The target was an Rha family transcriptional regulator from Acetobacter, or possibly one domain of it. Its binding site was largely helical, with a short connecting loop, and combined nonpolar surface with several charged side chains.

Target sequence: MSVACSIIDGLGGTRPAAKQFGLPPSTVQSWKKSGFIPVTRILLVEKITGIPREELRPDLFSRTTQETQG

The starting binder was a nanobody: QVQLVESGGGLAQAGGSLRLSCAASGRTSDEYGYAWFRQPPGKEREFVAAGNLIKDITYYADSVKGRFTISRDNAKNTVYLQMNSLKPEDTAVYYCAARGFDDDDDTRTEYYWGQGTQVTVSS

In silico complex, binder last:
């Protein structure tokens, strides 16, 4: 499914993931509903999980990097 | 300044198993996040597995989930990728990567990369 769902499910679901991130379960659940982790949370999630930001938000990182270097 | 050396690659049969090793040396850090990537022939490098192994957190690409396992031997500063139920599409050069968790700086610490180890899975 979505990257956010895959990550949260891999951490044992919304409540265990929220505990790992130090965030309310409702915040983490909203990521499952939207299908993505907000850009403001990417570094936190990368630090906690070890998952590269390019995998967390491939739409924001790596796929267009040559274009964005002006 | 960590150096990473992959080993354990080689030829396997479809359905077989291999265990890759990534030995870390040089400057040690209290925490490193480790990841495995692979580059299939003629394709871009793609994510395989990662995690925060101190917190016992792991994450896998969908294509390898349930077949591959990332783990760590703290006594030897070695990270492993156990690859079971191998398929021909797993053929690639496998790279170990490591990143320190440094939050003092807007620029994130880039991955340190190993030189890669070839894995070939015949049908």
């Amino acid at each position: 499914m979505s990257v956010a769902c895959s990550i949260i499910d891999g951490l044992g679901g919304t409540r265990p993931a929220a505990k790992q991130f130090g965030l309310p379960p409702s915040t983490v659940q909203s990521w499952k509903k939207s299908g993505f982790i907000p850009v403001t949370r990417i570094l936190l999630v990368e630090k906690i999980t070890g998952i590269p930001r390019e995998e967390l938000r491939p739409d924001l990182f790596s796929r267009t990097t040559q274009e964005t270097q002006g | 300044q960590v150096q990473l050396v992959e080993s354990g690659g080689g030829l396997a049969q479809a359905g077989g198993s291999l265990r890759l090793s990534c030995a870390a040396s040089g400057r040690t850090s209290d925490e490193y996040g480790y990841a495995w990537f692979r580059q299939p022939p003629g394709k871009e490098r793609e994510f395989v597995a990662a995690g925060n192994l101190i917190k016992d957190i792991t994450y896998y690409a969908d294509s390898v989930k349930g077949r591959f396992t990332i783990s760590r031997d703290n006594a030897k500063n070695t990270v492993y990728l156990q690859m079971n139920s191998l398929k021909p599409e797993d053929t690639a050069v496998y790279y170990c990567a490591a990143r320190g968790f440094d939050d003092d700086d807007d620029t994130r610490t880039e991955y340190y990369w190993g030189q890669g180890t070839q894995v070939t899975v015949s049908s």

Both the structures and the verdicts on whether binding rose, fell or held steady came from computation rather than measurement. Residues were numbered sequentially along each chain, without an antibody scheme.

In the starting model, the binder's CDR2 laid I57 against target L11, Q20, I48 and T49, and Y59 against target S6, I7 and I51, while its N52 hydrogen-bonded to the backbone of target I48 and T49. Framework residues F37 and F47 covered target P52, with F47 also reaching target E55. From CDR3, R99 formed a salt bridge with target E46, F101 lay against target K47, and Y111 touched target P52.

The first variant combined N52L, I57T and D103N, which appeared detrimental to predicted binding. No reliable pose emerged, so only the old contacts offered clues. Leucine could not reproduce the side-chain hydrogen bonding of N52, and threonine offered less nonpolar surface than I57 had presented to target L11 and I48. Either loss might have mattered, and the starting sequence remained the working design.

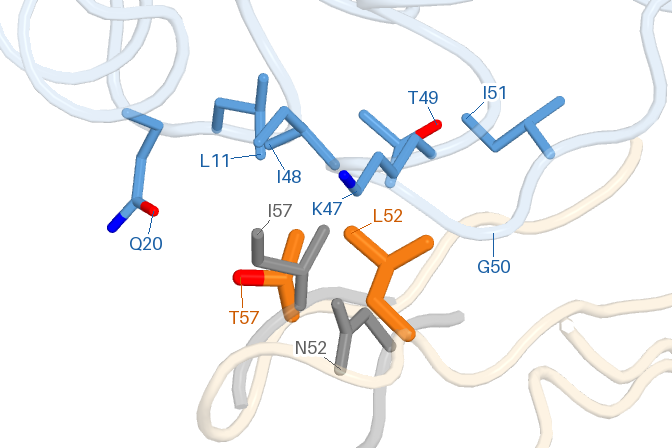
N52L and I57T are laid onto the starting pose near target L11, I48 and T49, with old side chains gray, new ones orange and target residues blue. Each close-up shows one of several predicted models, with close polar atoms joined by dashes; the discussion ignores those that don't recur across predictions.

L53W, I57F and T109F rendered the modelled binder about as sticky as before. The pose shifted, with F57 keeping target L11 and T49 but exchanging Q20 and I48 for G10 and I51. Binder position 109, formerly unengaged, reached target L43 and R53, while binder position 53 still had no lasting partner. The added contacts brought no evident net gain, and the variant was set aside.

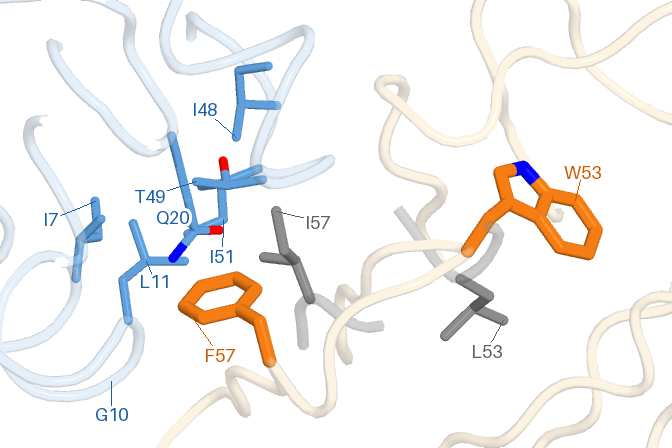
I57F and L53W are shown with target G10, L11, T49 and I51.

The computed effect of I57L, Y59M and F101L was unfavorable, and the binder could not be placed with confidence. All three original residues had touched the target. Their replacements were hydrophobic but altered the branching or removed a ring, which suggested that shape mattered as well as nonpolar character.

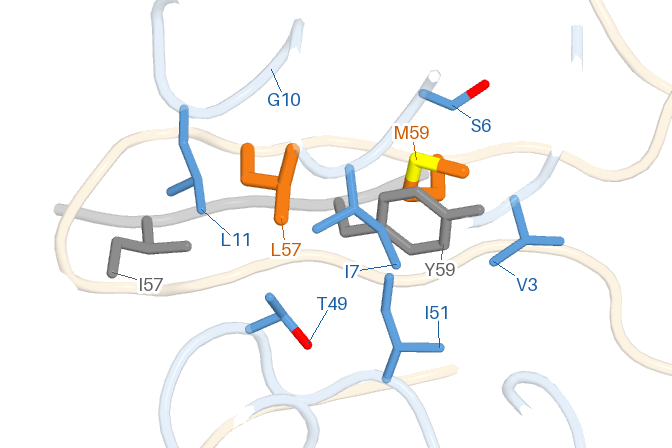
Y59M and I57L are shown with target S6, I7, L11 and I51.

K55I with I57F appeared strongly beneficial to predicted binding. Binder K55 had only grazed target Q20 and I48, whereas isoleucine settled against target L11 and Q20. In a shifted pose, F57 spread across target I7, G10, L11, T49 and I51, although Y59 lost target I7 and Y111 lost target P52. The two new side chains plausibly covered the nonpolar patch around target L11 more completely. Neither was tested alone, and I57F had brought no gain in different company. This variant became the working design.

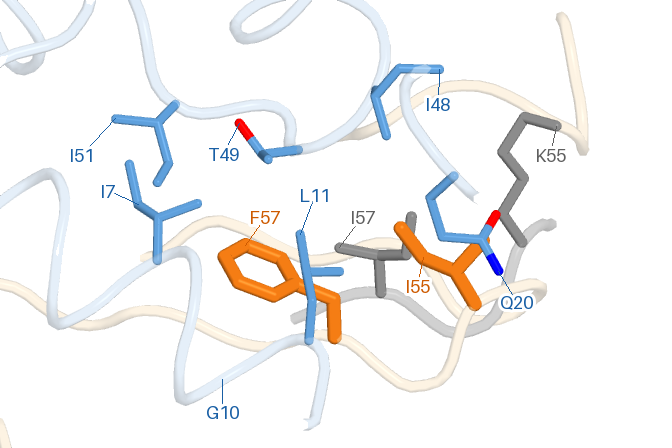
I57F and K55I are shown with target I7, G10, L11, Q20 and I51.

D56L, F57N and Y111R made the binder far less sticky in the prediction, with no dependable pose. Binder D56 had scarcely met the target, but Y111 had rested on target E46 and hydrogen-bonded to the backbone of target G50. Exchanging the broad ring of F57 for a small polar amide was a likely cost, though the three effects could not be separated.

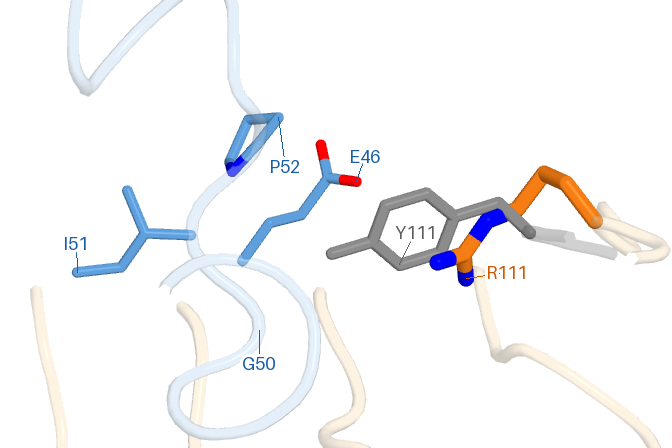
Y111R is laid onto the working design's pose beside target E46, G50 and P52.

For Y34Q, A35S and I55T, the predicted effect was unfavorable. The pose moved and gained hydrogen bonds, from S35 to the backbone of target G50 and from Y111 to target E46, while binder position 34 stayed marginal. However, T55 kept only target Q20 and lost L11. The new polar contacts may have been poor compensation for that hydrophobic packing.

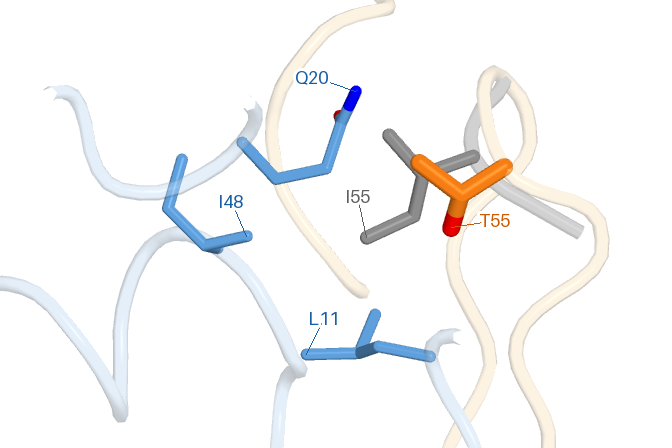
I55T is shown with target L11, Q20 and I48.

Y32Q, N52M and I55F appeared detrimental to computed binding. F55 retained the partners of isoleucine, but Q32 merely brushed target K47, on which tyrosine had rested. M52 lay against target I48 and T49 without the former hydrogen bond to the I48 backbone, and Y111 lost its bond to target G50. Extra packing by binder R99 and Y111 apparently did not offset these losses.

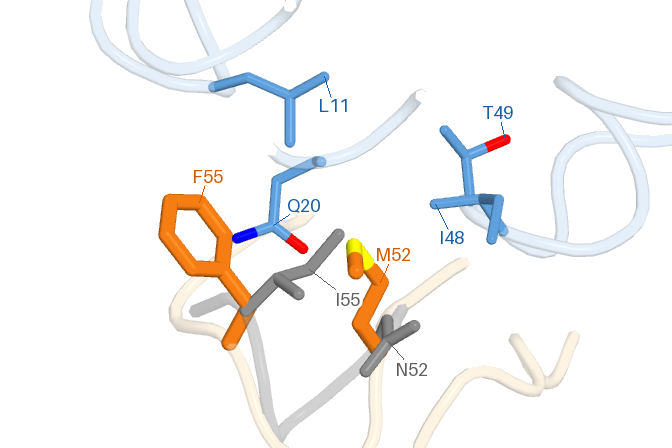
I55F and N52M are shown with target L11, Q20, I48 and T49.

Y32L and D56E left the modelled binder less sticky. Leucine still lay against target K47, E56 gave up only a faint contact with target G10, and binder R99 and Y111 gained packing. The contacts did not explain the decline.

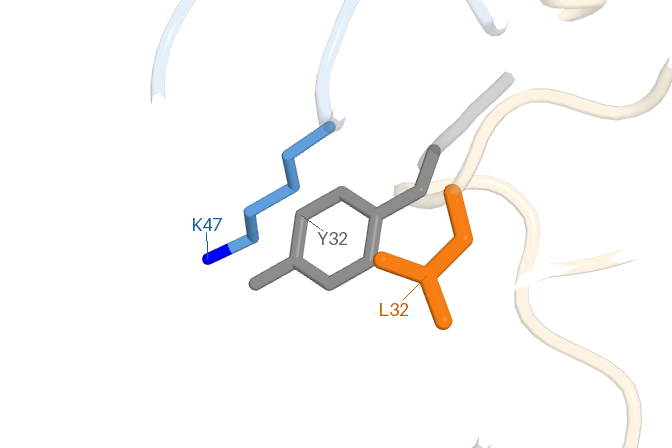
Y32L is shown beside target K47.

The expected effect of G51D, D56H and F57M was strongly unfavorable, and no convincing pose was found. Binder G51 had sat close to target T49, where a charged side chain might have been hard to accommodate. Methionine also lacked the flat face that F57 had offered the nonpolar patch.

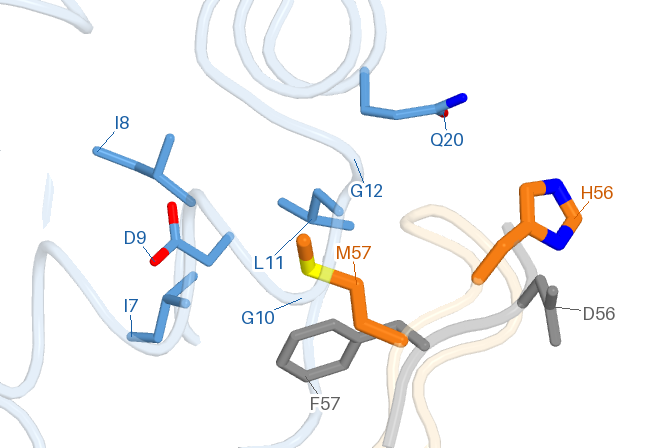
F57M and D56H are laid onto the working design's pose near target I7, G10 and L11.

Y32T, Y59M and Y111K appeared highly detrimental to predicted binding. The three tyrosines had lain against target K47, I51 and E46, respectively. Removing all their rings probably withdrew support across the site, but the new arrangement was too uncertain to interpret.

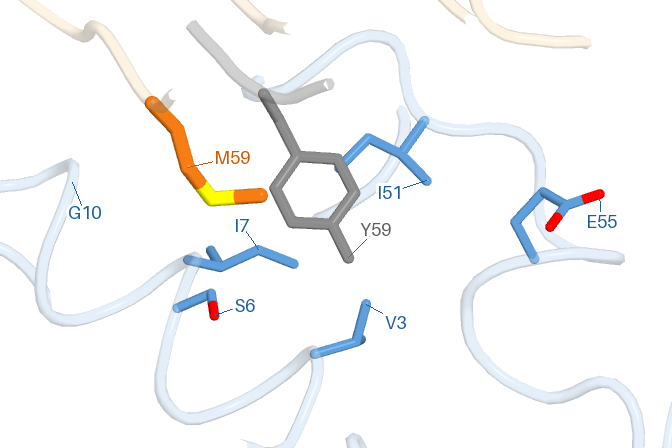
Y59M is shown with target S6, I7 and I51.

G33K and A35I rendered the binder neither more nor less sticky in the calculation. As the pose shifted, K33 still hydrogen-bonded to the backbone of target K47, as glycine had, and I35 reached target P52. In return, Y32 lost target K47, and binder A50 and Y111 lost their contacts with target G50. Gains and losses seemed to cancel, and the working design stayed unchanged.

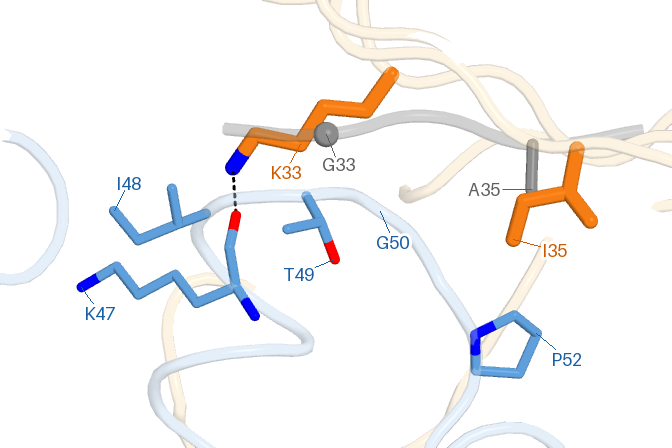
G33K and A35I are shown with target K47, G50 and P52.

For Y32R, G33T and Y59V, the computed effect was strongly unfavorable, and the pose was unresolved. Arginine might have been repelled by target K47, and branched threonine might have disturbed the backbone hydrogen bond that G33 made to the same residue. Valine had much less reach than tyrosine toward target I51.

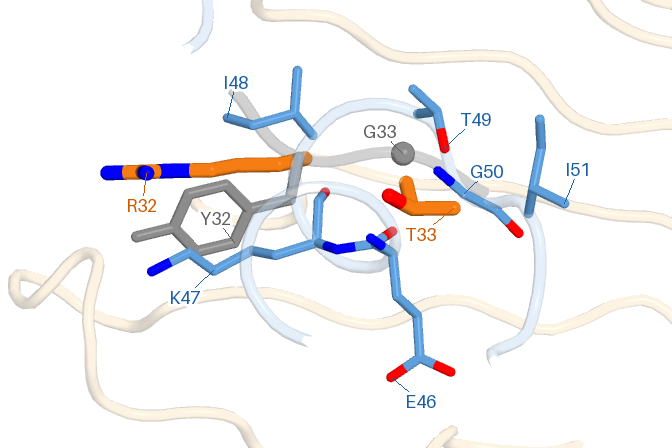
G33T and Y32R are laid onto the working design's pose near target E46, K47 and I48.

A50K, Y59W and Y111L appeared very damaging to modelled binding and yielded no trustworthy pose. Binder A50 had fitted against target G50 and I51, probably leaving little room for lysine. The bulkier ring at binder position 59 and the removal of the Y111 hydroxyl could also have contributed.

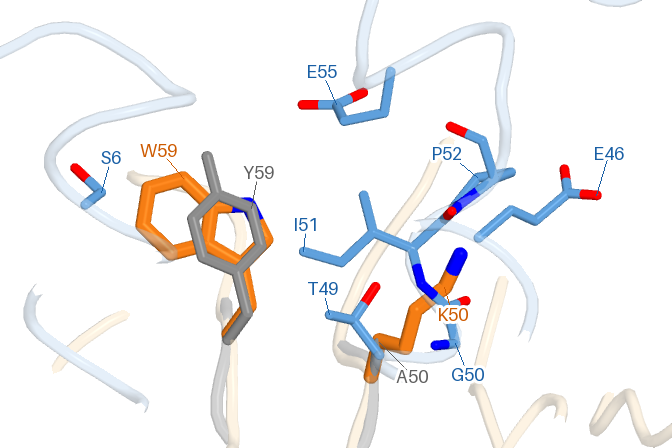
A50K and Y59W are laid onto the working design's pose near target G50, I51 and P52.

F101V, T109F and Y111R made the binder stickier in the prediction. F109 lay against target L43, E46 and R53, where threonine had made no lasting contact. R111 traded the tyrosine's contacts for salt bridges with target E46 and E54, despite approaching the positive target R53, and binder R99 lost its own bridge to E46. Binder position 101 was unengaged both before and after. New packing and charge pairing plausibly worked together, and all three replacements entered the working design. The earlier setback involving Y111R thus probably reflected its companions.

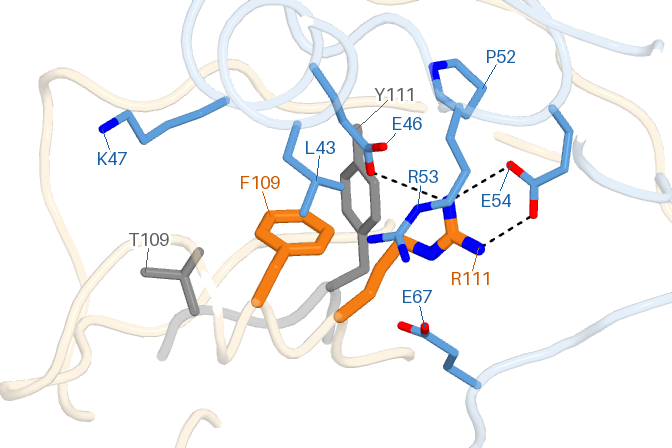
Y111R and T109F are shown with target L43, E46, R53 and E54.

The predicted effect of G33P with R108L was unfavorable. Proline touched target K47, T49 and G50 but lost the backbone hydrogen bond from glycine to K47, consistent with its lack of an amide hydrogen. L108 only skimmed target L43, so the missing bond was the likelier cause.

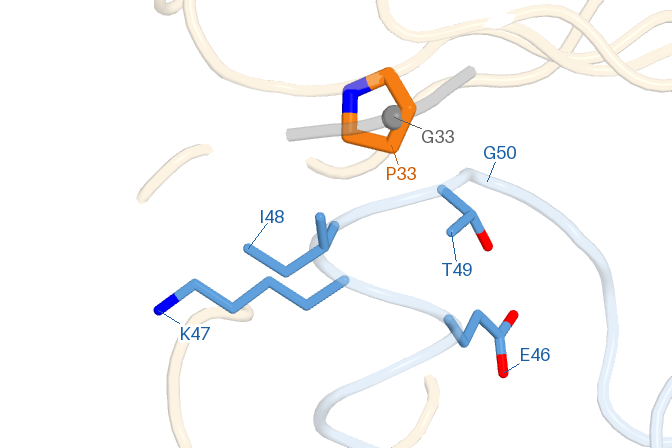
G33P is shown with target K47, T49 and G50.

G33P with D102Y appeared detrimental to computed binding. The backbone bond to target K47 again vanished, and Y102 found no steady partner. Although Y59 regained target I7, binder Y32, F109 and R111 lost contacts with target K47, R53 and E54, respectively, suggesting a disturbance that spread beyond CDR1.

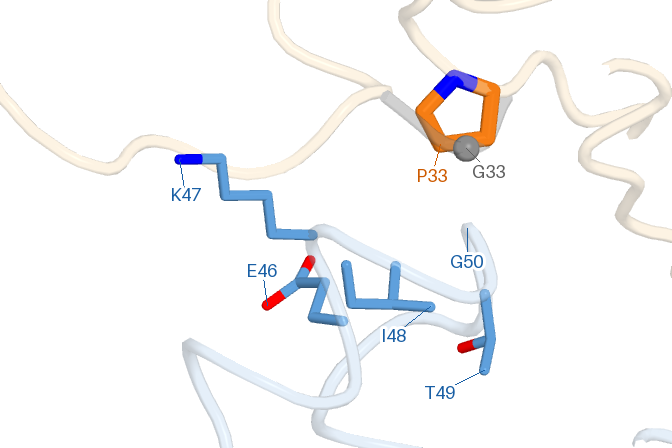
G33P is shown against the target stretch from E46 to G50.

Y34M, D102Y and T107D rendered the modelled binder stickier, and all three were carried into the working design. M34 lightly brushed target T49 and G50, much as tyrosine had brushed G50, while binder positions 102 and 107 had no persistent contacts before or after. The contacts did not account for the gain, although an effect on loop conformation was possible.

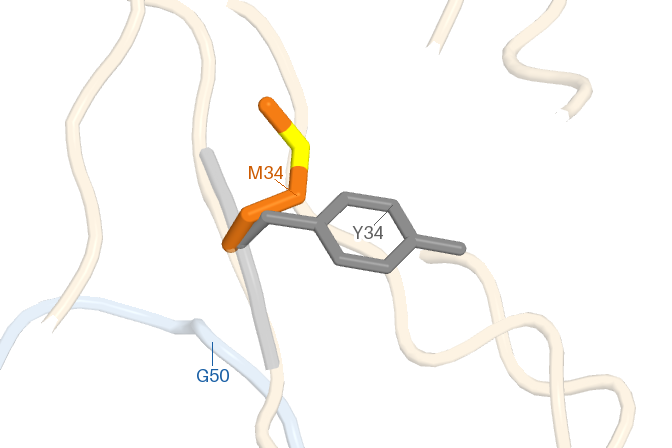
Y34M is shown beside target G50.

For G33P, R99I and R108L, the expected effect was unfavorable. I99 removed a positive charge near target K47 but also the packing there, and L108 remained unengaged. Proline again forfeited the backbone bond. Binder Y32, I55 and F109 lost contacts with target K47, L11 and R53, respectively, which apparently outweighed new ones made by Y59 and R111.

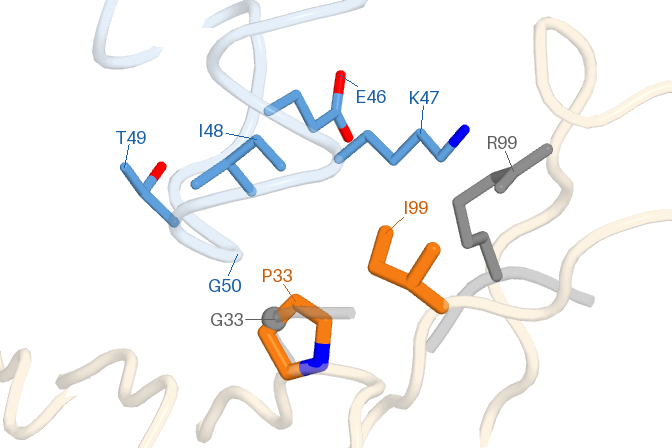
G33P and R99I are shown with target E46, K47 and G50.

G33P with D105N appeared detrimental to predicted binding. Binder position 105 had no stable partner in either form, while proline rested on target T49 and G50 without bonding to K47. Binder Y32, I55 and F109 lost the same contacts as in the preceding variant. G33P was never tested alone, but a decline with every set of companions implicated it.

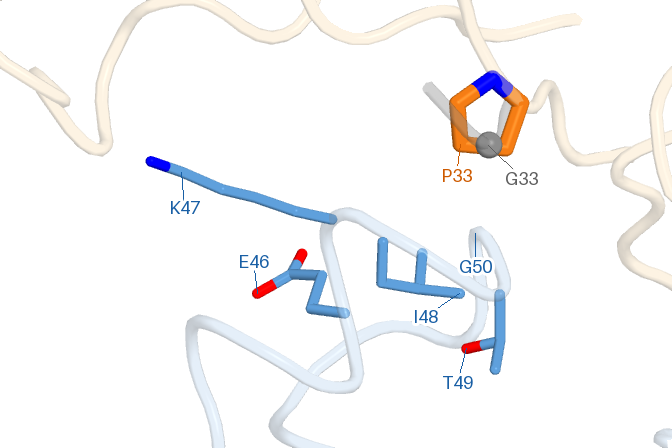
G33P is shown with target K47, I48, T49 and G50.

The best design overall carried Y34M, K55I, I57F, F101V, D102Y, T107D, T109F and Y111R. It was predicted to bind far better than the starting nanobody, and its interface was modelled with confidence.

Final sequence: QVQLVESGGGLAQAGGSLRLSCAASGRTSDEYGMAWFRQPPGKEREFVAAGNLIIDFTYYADSVKGRFTISRDNAKNTVYLQMNSLKPEDTAVYYCAARGVYDDDDDRFERYWGQGTQVTVSS

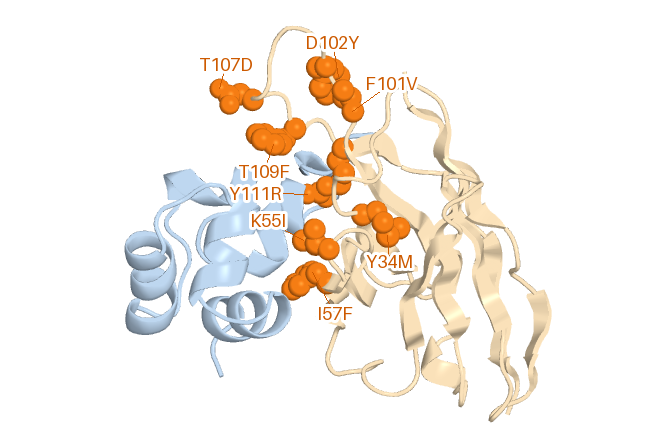
The final complex is shown with the target pale blue, the binder pale orange and the side chains that differ from the start as orange spheres.

Taken together, the predictions favored a binder that covered the nonpolar patch around target I7, L11 and I51 with isoleucine at position 55 and phenylalanine at 57, flanked by Y59. Binder F37 and F47, never varied, covered target P52. Along the target backbone from K47 to G50, the favored arrangement used hydrogen bonds from binder G33 and N52 and a small side chain at A50, with the Y32 ring against target K47. In CDR3, it paired an aromatic residue at 109, against target L43, with an arginine at 111 bridging target E46 and E54.

The predictions disfavored variants with proline at binder position 33, although lysine was tolerated there. They also disfavored those with small polar residues at 55 or 57, nonpolar residues at 52, charges at 50 or 51, or replacements of Y32 or Y59. Because every variant combined replacements, each preference remained an inference, but added contacts generally did not help when the backbone hydrogen bonds or the cover over target L11 were lost.